# A nanobody against a glycoside hydrolase family 13 N-terminal domain-containing protein

The target, from Pseudomonadota, possibly one domain of the full protein: MIANRETGEIVLESGTVLSPRTTRSDFLRSPEGAASSMLVRNEPWCSFKFAVQAESLVLAVFFNGESIQAMHLAIVDADSAPWSHEAELRRKEANDRWLLSKGLTPGKTYAWGSVWSGYDPKGGSSSAVLSFSGGS

The starting nanobody: QVQLQESGGGLVQAGGSLRLSCAASGIAVDYVTLAWYRQTPGKQRERIAIITRHGITDYVDSVKGRFTISRDDAKNTMYLQMNSLIPEDTAVYYCNLEFSFFPFDFDFWGRGTQVTVSS

A model of the two together, with the target as the first chain:
């Protein structure tokens, strides 16, 4: 998995590119889209989840119509430990290390959008979020 | 489209039990907080039970010990087990689903199911 911090492009091992220009139709035709689980479909909004095993990640992509809006990611904990707030704080640290290893800085704004990383107490989970705003 | 369908309401004698179900479509419930609300005529809708995606529950005092919220994520369904029913439990019961994936928040409601407890 390769990230380009100048373009916001993420190239998966299958060759699938996730970027500010990714369309819902193209994603669903990709190997990852075909293997994905639907999280929500409330037109024009929809979201799909899939795993990237080589990176120990779970990704979710959010669309408004054909337009990708954001990509969520979280490091998968291999321990199978029961859920706890402390485990989610460790996940946030793991997410931050993953972002930095790809040249992405939590909290930074880029030409293509922004990167956020945190614990969301409303959802009870930690994630990193690439928000795509590349010229709308 | 996201849809929530309540079922299991009806008429029951005081001291009896009912089990409400809320089936969801268009959304995966295993990533959401689920809640039951109820409303009596002329009053505001009240949240009576909540269950997080991690199974953490909370109840208002008036139903605590009598009602149990649960979820079956494989069936995309939430339940409310109501025991030791009293006439004051008479209301329309609504299921509520809150999907939160920062910065995205979605809030969905069922159409409601009537529960009537006779003395």
């Amino acid at each position: 998995m390769i990230a380009n911090r100048e373009t916001g492009e993420i190239v998966l091992e299958s060759g699938t590119v996730l970027s500010p220009r990714t369309t819902r139709s193209d994603f669903l035709r990709s190997p990852e889209g075909a293997a994905s689980s639907m999280l929500v479909r409330n037109e024009p909004w929809c979201s799909f989840k899939f795993a990237v095993q080589a990176e120990s990640l779970v990704l979710a992509v959010f669309f408004n119509g054909e337009s990708i809006q954001a990509m969520h990611l979280a490091i998968v904990d291999a321990d199978s430990a029961p859920w706890s707030h402390e485990a989610e704080l460790r996940r946030k640290e793991a997410n931050d290390r993953w972002l930095l290893s790809k040249g992405l800085t939590p909290g930074k704004t880029y030409a293509w959008g922004s990167v956020w990383s945190g614990y969301d107490p409303k959802g009870g989970s930690s994630s990193a979020v690439l928000s795509f705003s590349g010229g709308s | 489209q996201v849809q929530l369908q309540e079922s299991g309401g009806g008429l029951v004698q005081a001291g009896g039990s009912l089990r409400l179900s809320c089936a969801a479509s268009g959304i995966a419930v295993d990533y959401v907080t689920l809640a039951w609300y109820r409303q009596t005529p002329g009053k505001q809708r009240e949240r009576i039970a909540i269950i997080t995606r991690h199974g953490i529950t909370d109840y208002v005092d008036s139903v605590k010990g009598r009602f149990t919220i649960s979820r079956d994520d494989a069936k995309n369904t939430m339940y409310l087990q109501m025991n030791s029913l009293i006439p004051e439990d008479t209301a329309v019961y609504y299921c509520n689903l809150e999907f939160s994936f920062f910065p995205f928040d979605f809030d969905f409601w069922g159409r409601g199911t009537q529960v009537t407890v006779s003395s």

The site lies mostly on the target's strands. The binder's N-terminus and CDR1 run beside target residues L39 to E43, CDR2 meets the target's W83, and CDR3 reaches the target's W45, F62, H72 and K122. Numbering is sequential along each chain, with no antibody scheme.

Every structure and binding outcome here is computed, and none is measured. Each mutant is built on the current lead, the best design so far, and compared with it.

## CDR3 and CDR1 along the target's strands

Binder A28 hydrogen-bonds to the backbone of target L39, and R53 grazes the target's G123 and S125. Binder S100 hydrogen-bonds to target D120, and F106 rests on target W45. What do A28P, R53M, S100G and F106G together do to recognition?

Prediction: Recognition suffers greatly, and the starting design remains the lead. The binder shifts, both glycines lose contact, and P28 touches target L39 without the hydrogen bond. Proline has no backbone NH and glycine no side chain, so several changes could be responsible.

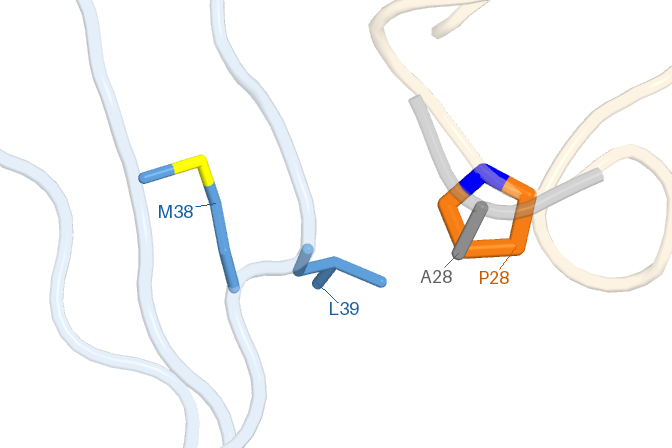
A28P beside target M38 and L39, with the old side chain gray, the new one orange and target residues blue. These views use one predicted model apiece and draw its polar contacts as dashes; the text goes by what most predictions agree on, which may be fewer bonds.

Binder D105 forms a salt bridge with target K122. Is the D105E mutant expected to bind worse than the current lead?

Prediction: No, they are comparable, and the lead stays. Glutamate keeps the bridge, probably because the flexible lysine can reach either acid.

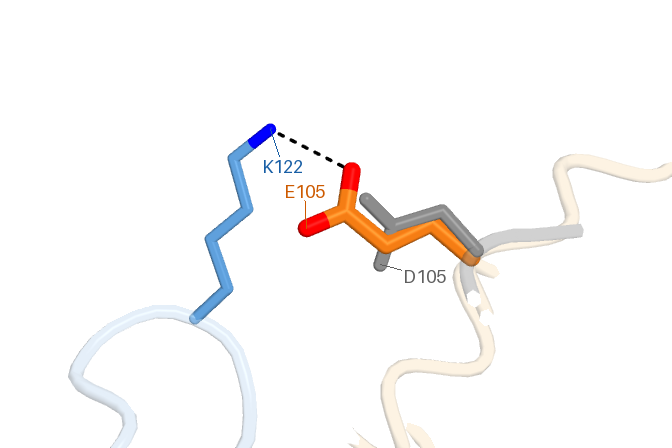
D105E with target K122.

Binder F101 lies against the target's L39, F62 and H72. How is predicted binding affected by F101Y combined with D105E at the K122 bridge?

Prediction: It hardly moves, so neither change is kept. Y101 holds the same neighbors and also reaches target A60, while E105 retains the bridge. The hollow seems to accept either ring.

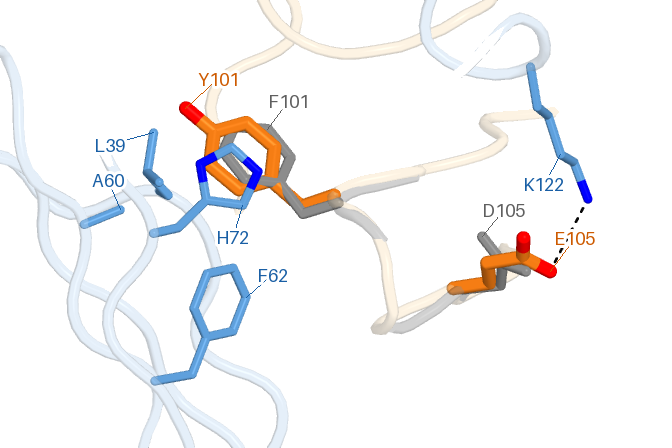
F101Y and D105E with target L39, A60, F62, H72 and K122.

Binder G26 makes a backbone hydrogen bond with target R41, and I27 touches target V40. Do G26M and I27L strengthen or weaken the modelled complex?

Prediction: They do neither, and the lead is unchanged. M26 keeps the bond and leans on the target's M38 and R41, while L27 still meets V40. Binder Q1 loses its backbone bond to R41, which may offset the added contact.

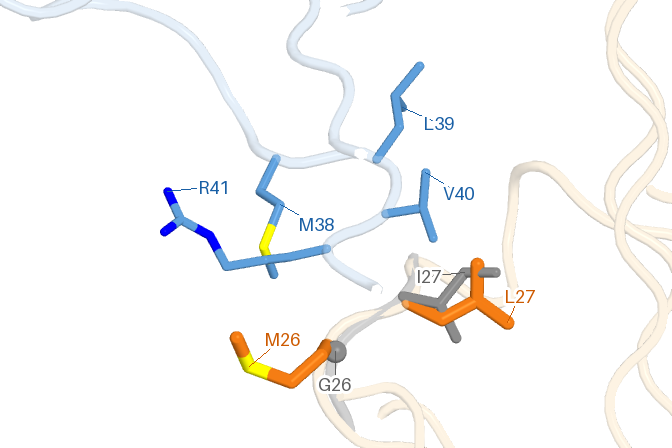
G26M and I27L along target M38, L39, V40 and R41.

Binder F99 touches the target's V40 and F62, and F108 touches target N42. Can you work out how F99L and F108Y affect recognition?

Prediction: Recognition suffers, and the pair is dropped. L99 reaches only V40, Y108 stays against N42, and binder Q1, H54 and F104 each give up some contact. The cost cannot be assigned to either change alone.

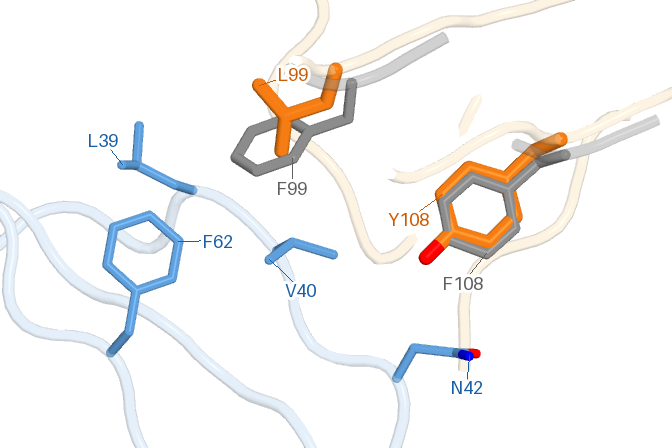
F99L and F108Y with target L39, V40, N42 and F62.

Binder I27, D105, F106 and F108 meet the target's V40, K122, W45 and N42, respectively. Is the mutant with I27V, D105I, F106E and F108R expected to bind worse?

Prediction: Yes, far worse, so the lead stands. V27 keeps its contact and R108 hydrogen-bonds to N42, but I105 and E106 disengage and the binder moves. Isoleucine cannot form a salt bridge, and glutamate is a poor substitute for a ring against tryptophan, so both are plausible causes.

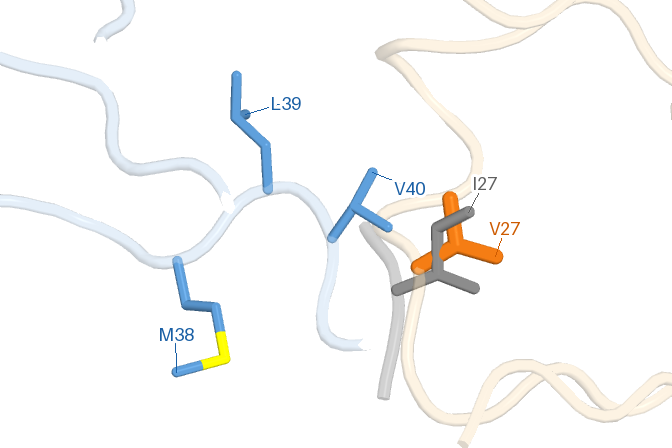
I27V beside target M38, L39 and V40.

## Around the target's K49 and K122

Binder Y31 touches target L39 and hydrogen-bonds to K49. Binder S100 bonds to target D120, F101 sits by target F62 and H72, and D105 pairs with target K122. How is predicted binding affected by Y31E, S100F, F101Y and D105E?

Prediction: It improves, and this mutant becomes the current lead. E31 forms a salt bridge with K49, and F100 lies against K122 without the D120 bond. Y101 and E105 fill their predecessors' roles. Since those two made little difference earlier, the gain probably comes from position 31 or 100, with the new charge pair an attractive explanation.

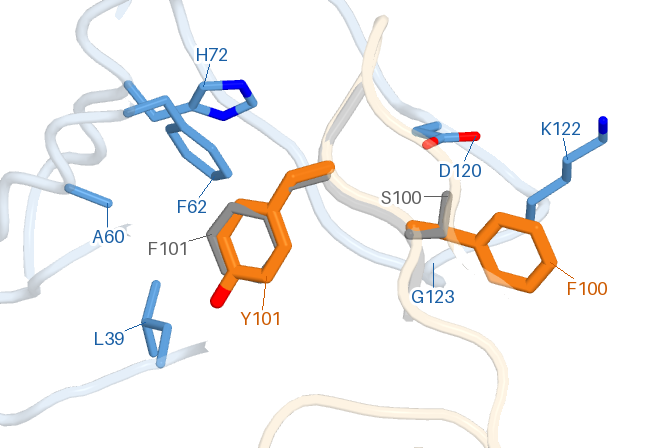
F101Y and S100F with target L39, F62, H72, D120 and K122.

Binder E105 now bridges to target K122, and F106 still rests on target W45. Do E105K and F106S strengthen or weaken the modelled complex?

Prediction: They weaken it and are not kept. Neither new residue holds a steady contact. Lysine brings the same charge as K122, and serine offers little surface to W45, so either could contribute.

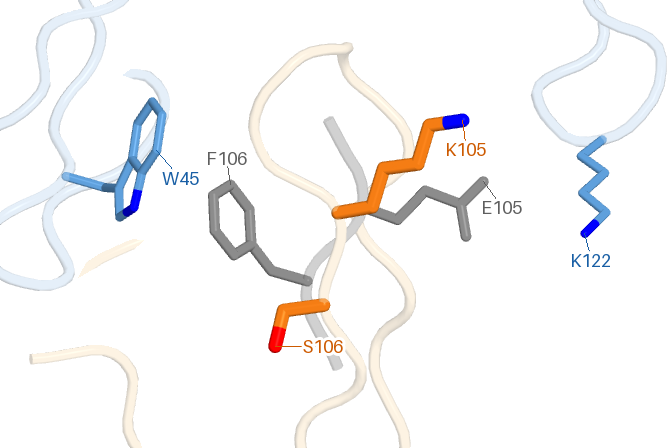
E105K and F106S with target W45 and K122.

## CDR2 and the target's W83

Binder H54 hydrogen-bonds to the target's W83, S125 and G124 backbone, and I56 touches W83. Binder Y101 lies against target L39, F62 and H72, while F102 touches target W116 and D120. What happens to recognition with H54N, I56R, Y101F and F102Y?

Prediction: It suffers greatly, and the lead holds. N54 keeps the G124 bond but loses those to W83 and S125, while R56 still touches W83. F101 trades target L39 for A60, and Y102 trades D120 for V129. Both rings have been acceptable at 101, so suspicion falls on CDR2 or position 102.

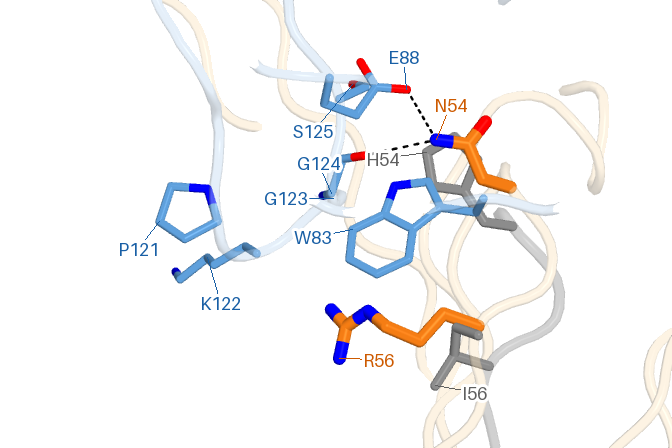
H54N and I56R with target W83, G124 and S125.

Binder H54 and I56 both touch target W83, G26 bonds to the backbone of target R41, and F104 lies against target W45, F62 and A70. Is the mutant with G26H, H54V, I56Y and F104I expected to bind worse?

Prediction: Yes, worse, and it is set aside. H26 keeps the backbone bond and adds side-chain contact with R41. However, V54 loses the histidine's hydrogen bonds, Y56 leaves the target, and I104 misses A70. The lost polar contacts at 54 may again matter, though no mutant tests them alone.

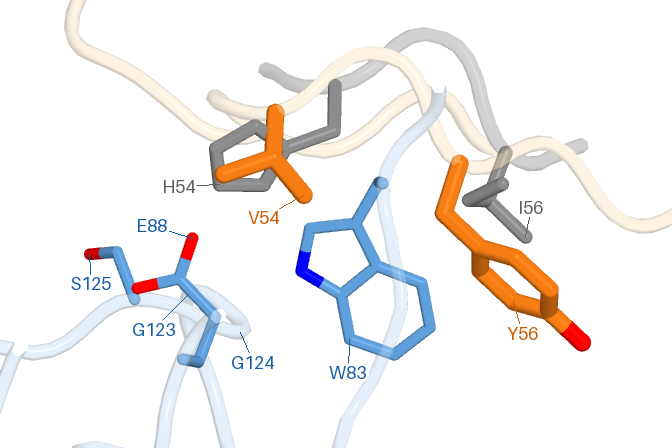
H54V and I56Y with target W83, G124 and S125.

## The CDR3 hollow and CDR1

Binder Y101 spans the target's L39, F62 and H72, and F108 touches target N42. How is predicted binding affected by Y101T and F108M?

Prediction: It declines, so neither change is carried forward. T101 reaches only F62, M108 has no lasting contact, and binder F102 loses target W116. Threonine is probably too small for this hollow, although losing the ring at 108 may also count.

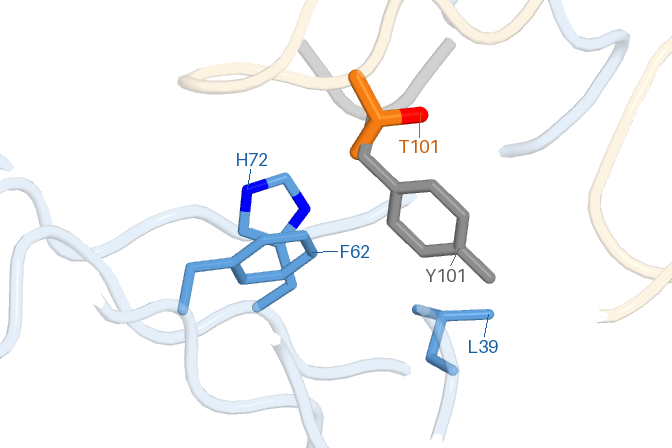
Y101T with target L39, F62 and H72.

Binder L34 has no steady contact with the target. Does L34G strengthen or weaken the modelled complex?

Prediction: It strengthens it, giving a new lead. G34 does not touch the target either, but binder F99 gains target L39 and F108 gains V40. Meanwhile, binder V2 loses a hydrogen bond to target N42, and R53 approaches the like-charged target K49. Removing the side chain may let the loops settle differently, but the contacts do not clearly explain the gain.

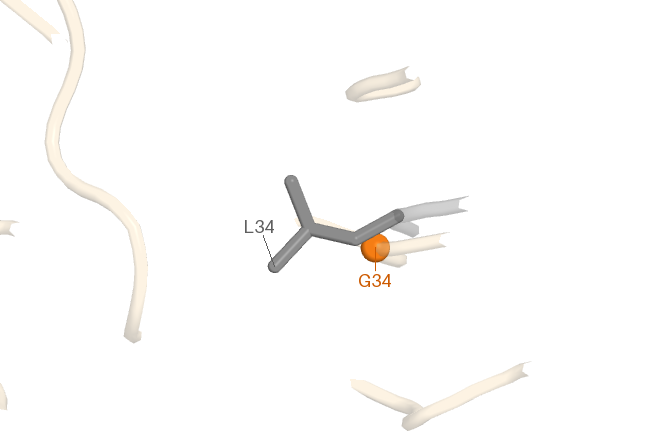
L34G, with no target residue close enough to be drawn.

Binder F100 rests on target K122 and G123, and Y101 on target L39, F62 and H72. How might F100S and Y101F, both returns to starting residues, affect recognition?

Prediction: Recognition looks essentially the same, and the lead keeps F100 and Y101. S100 recovers the hydrogen bond to target D120, and F101 keeps the tyrosine's neighbors. This points indirectly to Y31E as the useful part of the earlier group.

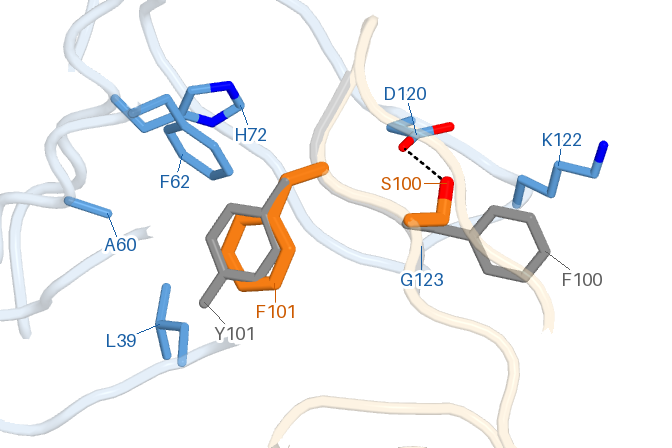
Y101F and F100S with target L39, F62, H72, D120 and K122.

Binder G26 still makes its backbone bond with target R41, and F99 now touches target L39, V40 and F62. Is the mutant with G26Y and F99L expected to bind worse?

Prediction: No, better, and it takes over as lead. Y26 keeps the bond and lies against the target's M38 and R41. L99 gives up F62, while binder Q1 and V2 gain hydrogen bonds to target N42. The ring may help by covering those long side chains, but it is not tested alone. F99L also appeared in a weaker mutant, so its effect may depend on its companions.

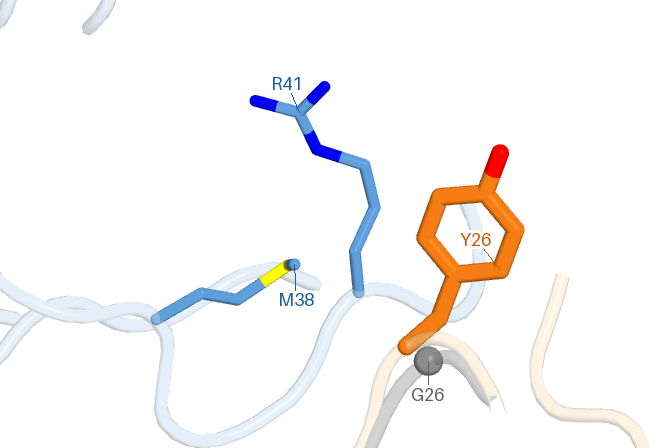
G26Y with target M38 and R41.

Binder Y26 covers the target's M38 and R41. How is predicted binding affected by Y26F?

Prediction: Not appreciably, so Y26 stays. F26 makes the same contacts, including the backbone bond, which suggests the hydroxyl is dispensable.

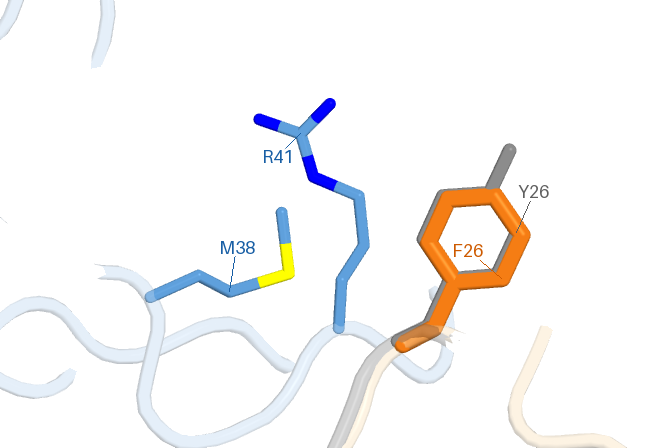
Y26F with target M38 and R41.

Binder Y26 meets target M38 and R41, and E31 pairs with target K49. Binder Y101 fills the hollow by target F62, and F102 touches target W116 and D120. Do Y26L, E31Q, Y101S and F102L strengthen or weaken the modelled complex?

Prediction: They weaken it, leaving the lead in place. L26 and L102 preserve their predecessors' contacts, but Q31 reduces the salt bridge to a hydrogen bond. S101 bonds to target H72 yet loses L39 and A60. The missing charge and the emptier hollow are the likeliest costs.

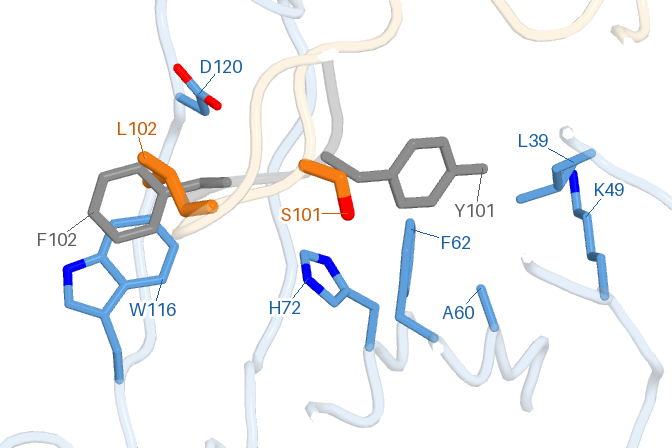
F102L and Y101S with target L39, A60, F62, H72, W116 and D120.

## The whole interface

The best design carries G26Y, Y31E, L34G, F99L, S100F, F101Y and D105E. It is predicted to bind far better than the start, with a confidently modelled interface.

Its sequence: QVQLQESGGGLVQAGGSLRLSCAASYIAVDEVTGAWYRQTPGKQRERIAIITRHGITDYVDSVKGRFTISRDDAKNTMYLQMNSLIPEDTAVYYCNLELFYFPFEFDFWGRGTQVTVSS

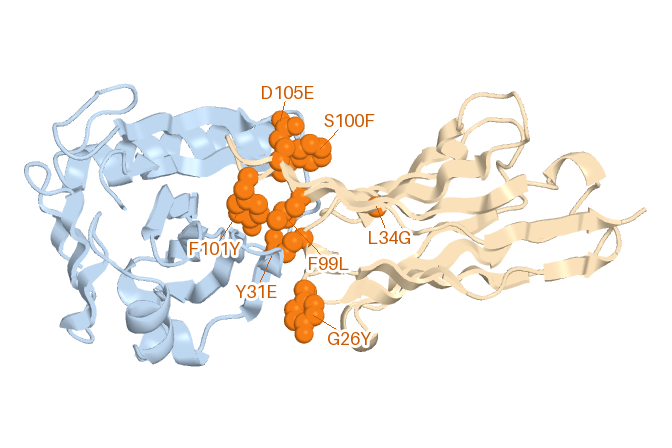
The final complex, with the target pale blue, the binder pale orange and side chains that differ from the start as orange spheres.

So what does this target want? The predictions favor an aromatic CDR3, with F or Y at binder position 101 against the target's L39, F62 and H72, F102 by target W116, and F104 and F106 by target W45. They favor acids facing the target's lysines: E31 for K49, and D or E at 105 for K122.

The best models also keep CDR1's backbone bonds to target L39 and R41, a ring at binder position 26, and H54 hydrogen-bonded around target W83. Glycine is favored over leucine at binder position 34, while 100 accepts serine or phenylalanine.

The predictions discourage small polar residues at 101, loss of the ring at 106, loss of the acid at 105, replacement of H54, and proline at 28. These warnings all come from combined changes, so each is less certain individually.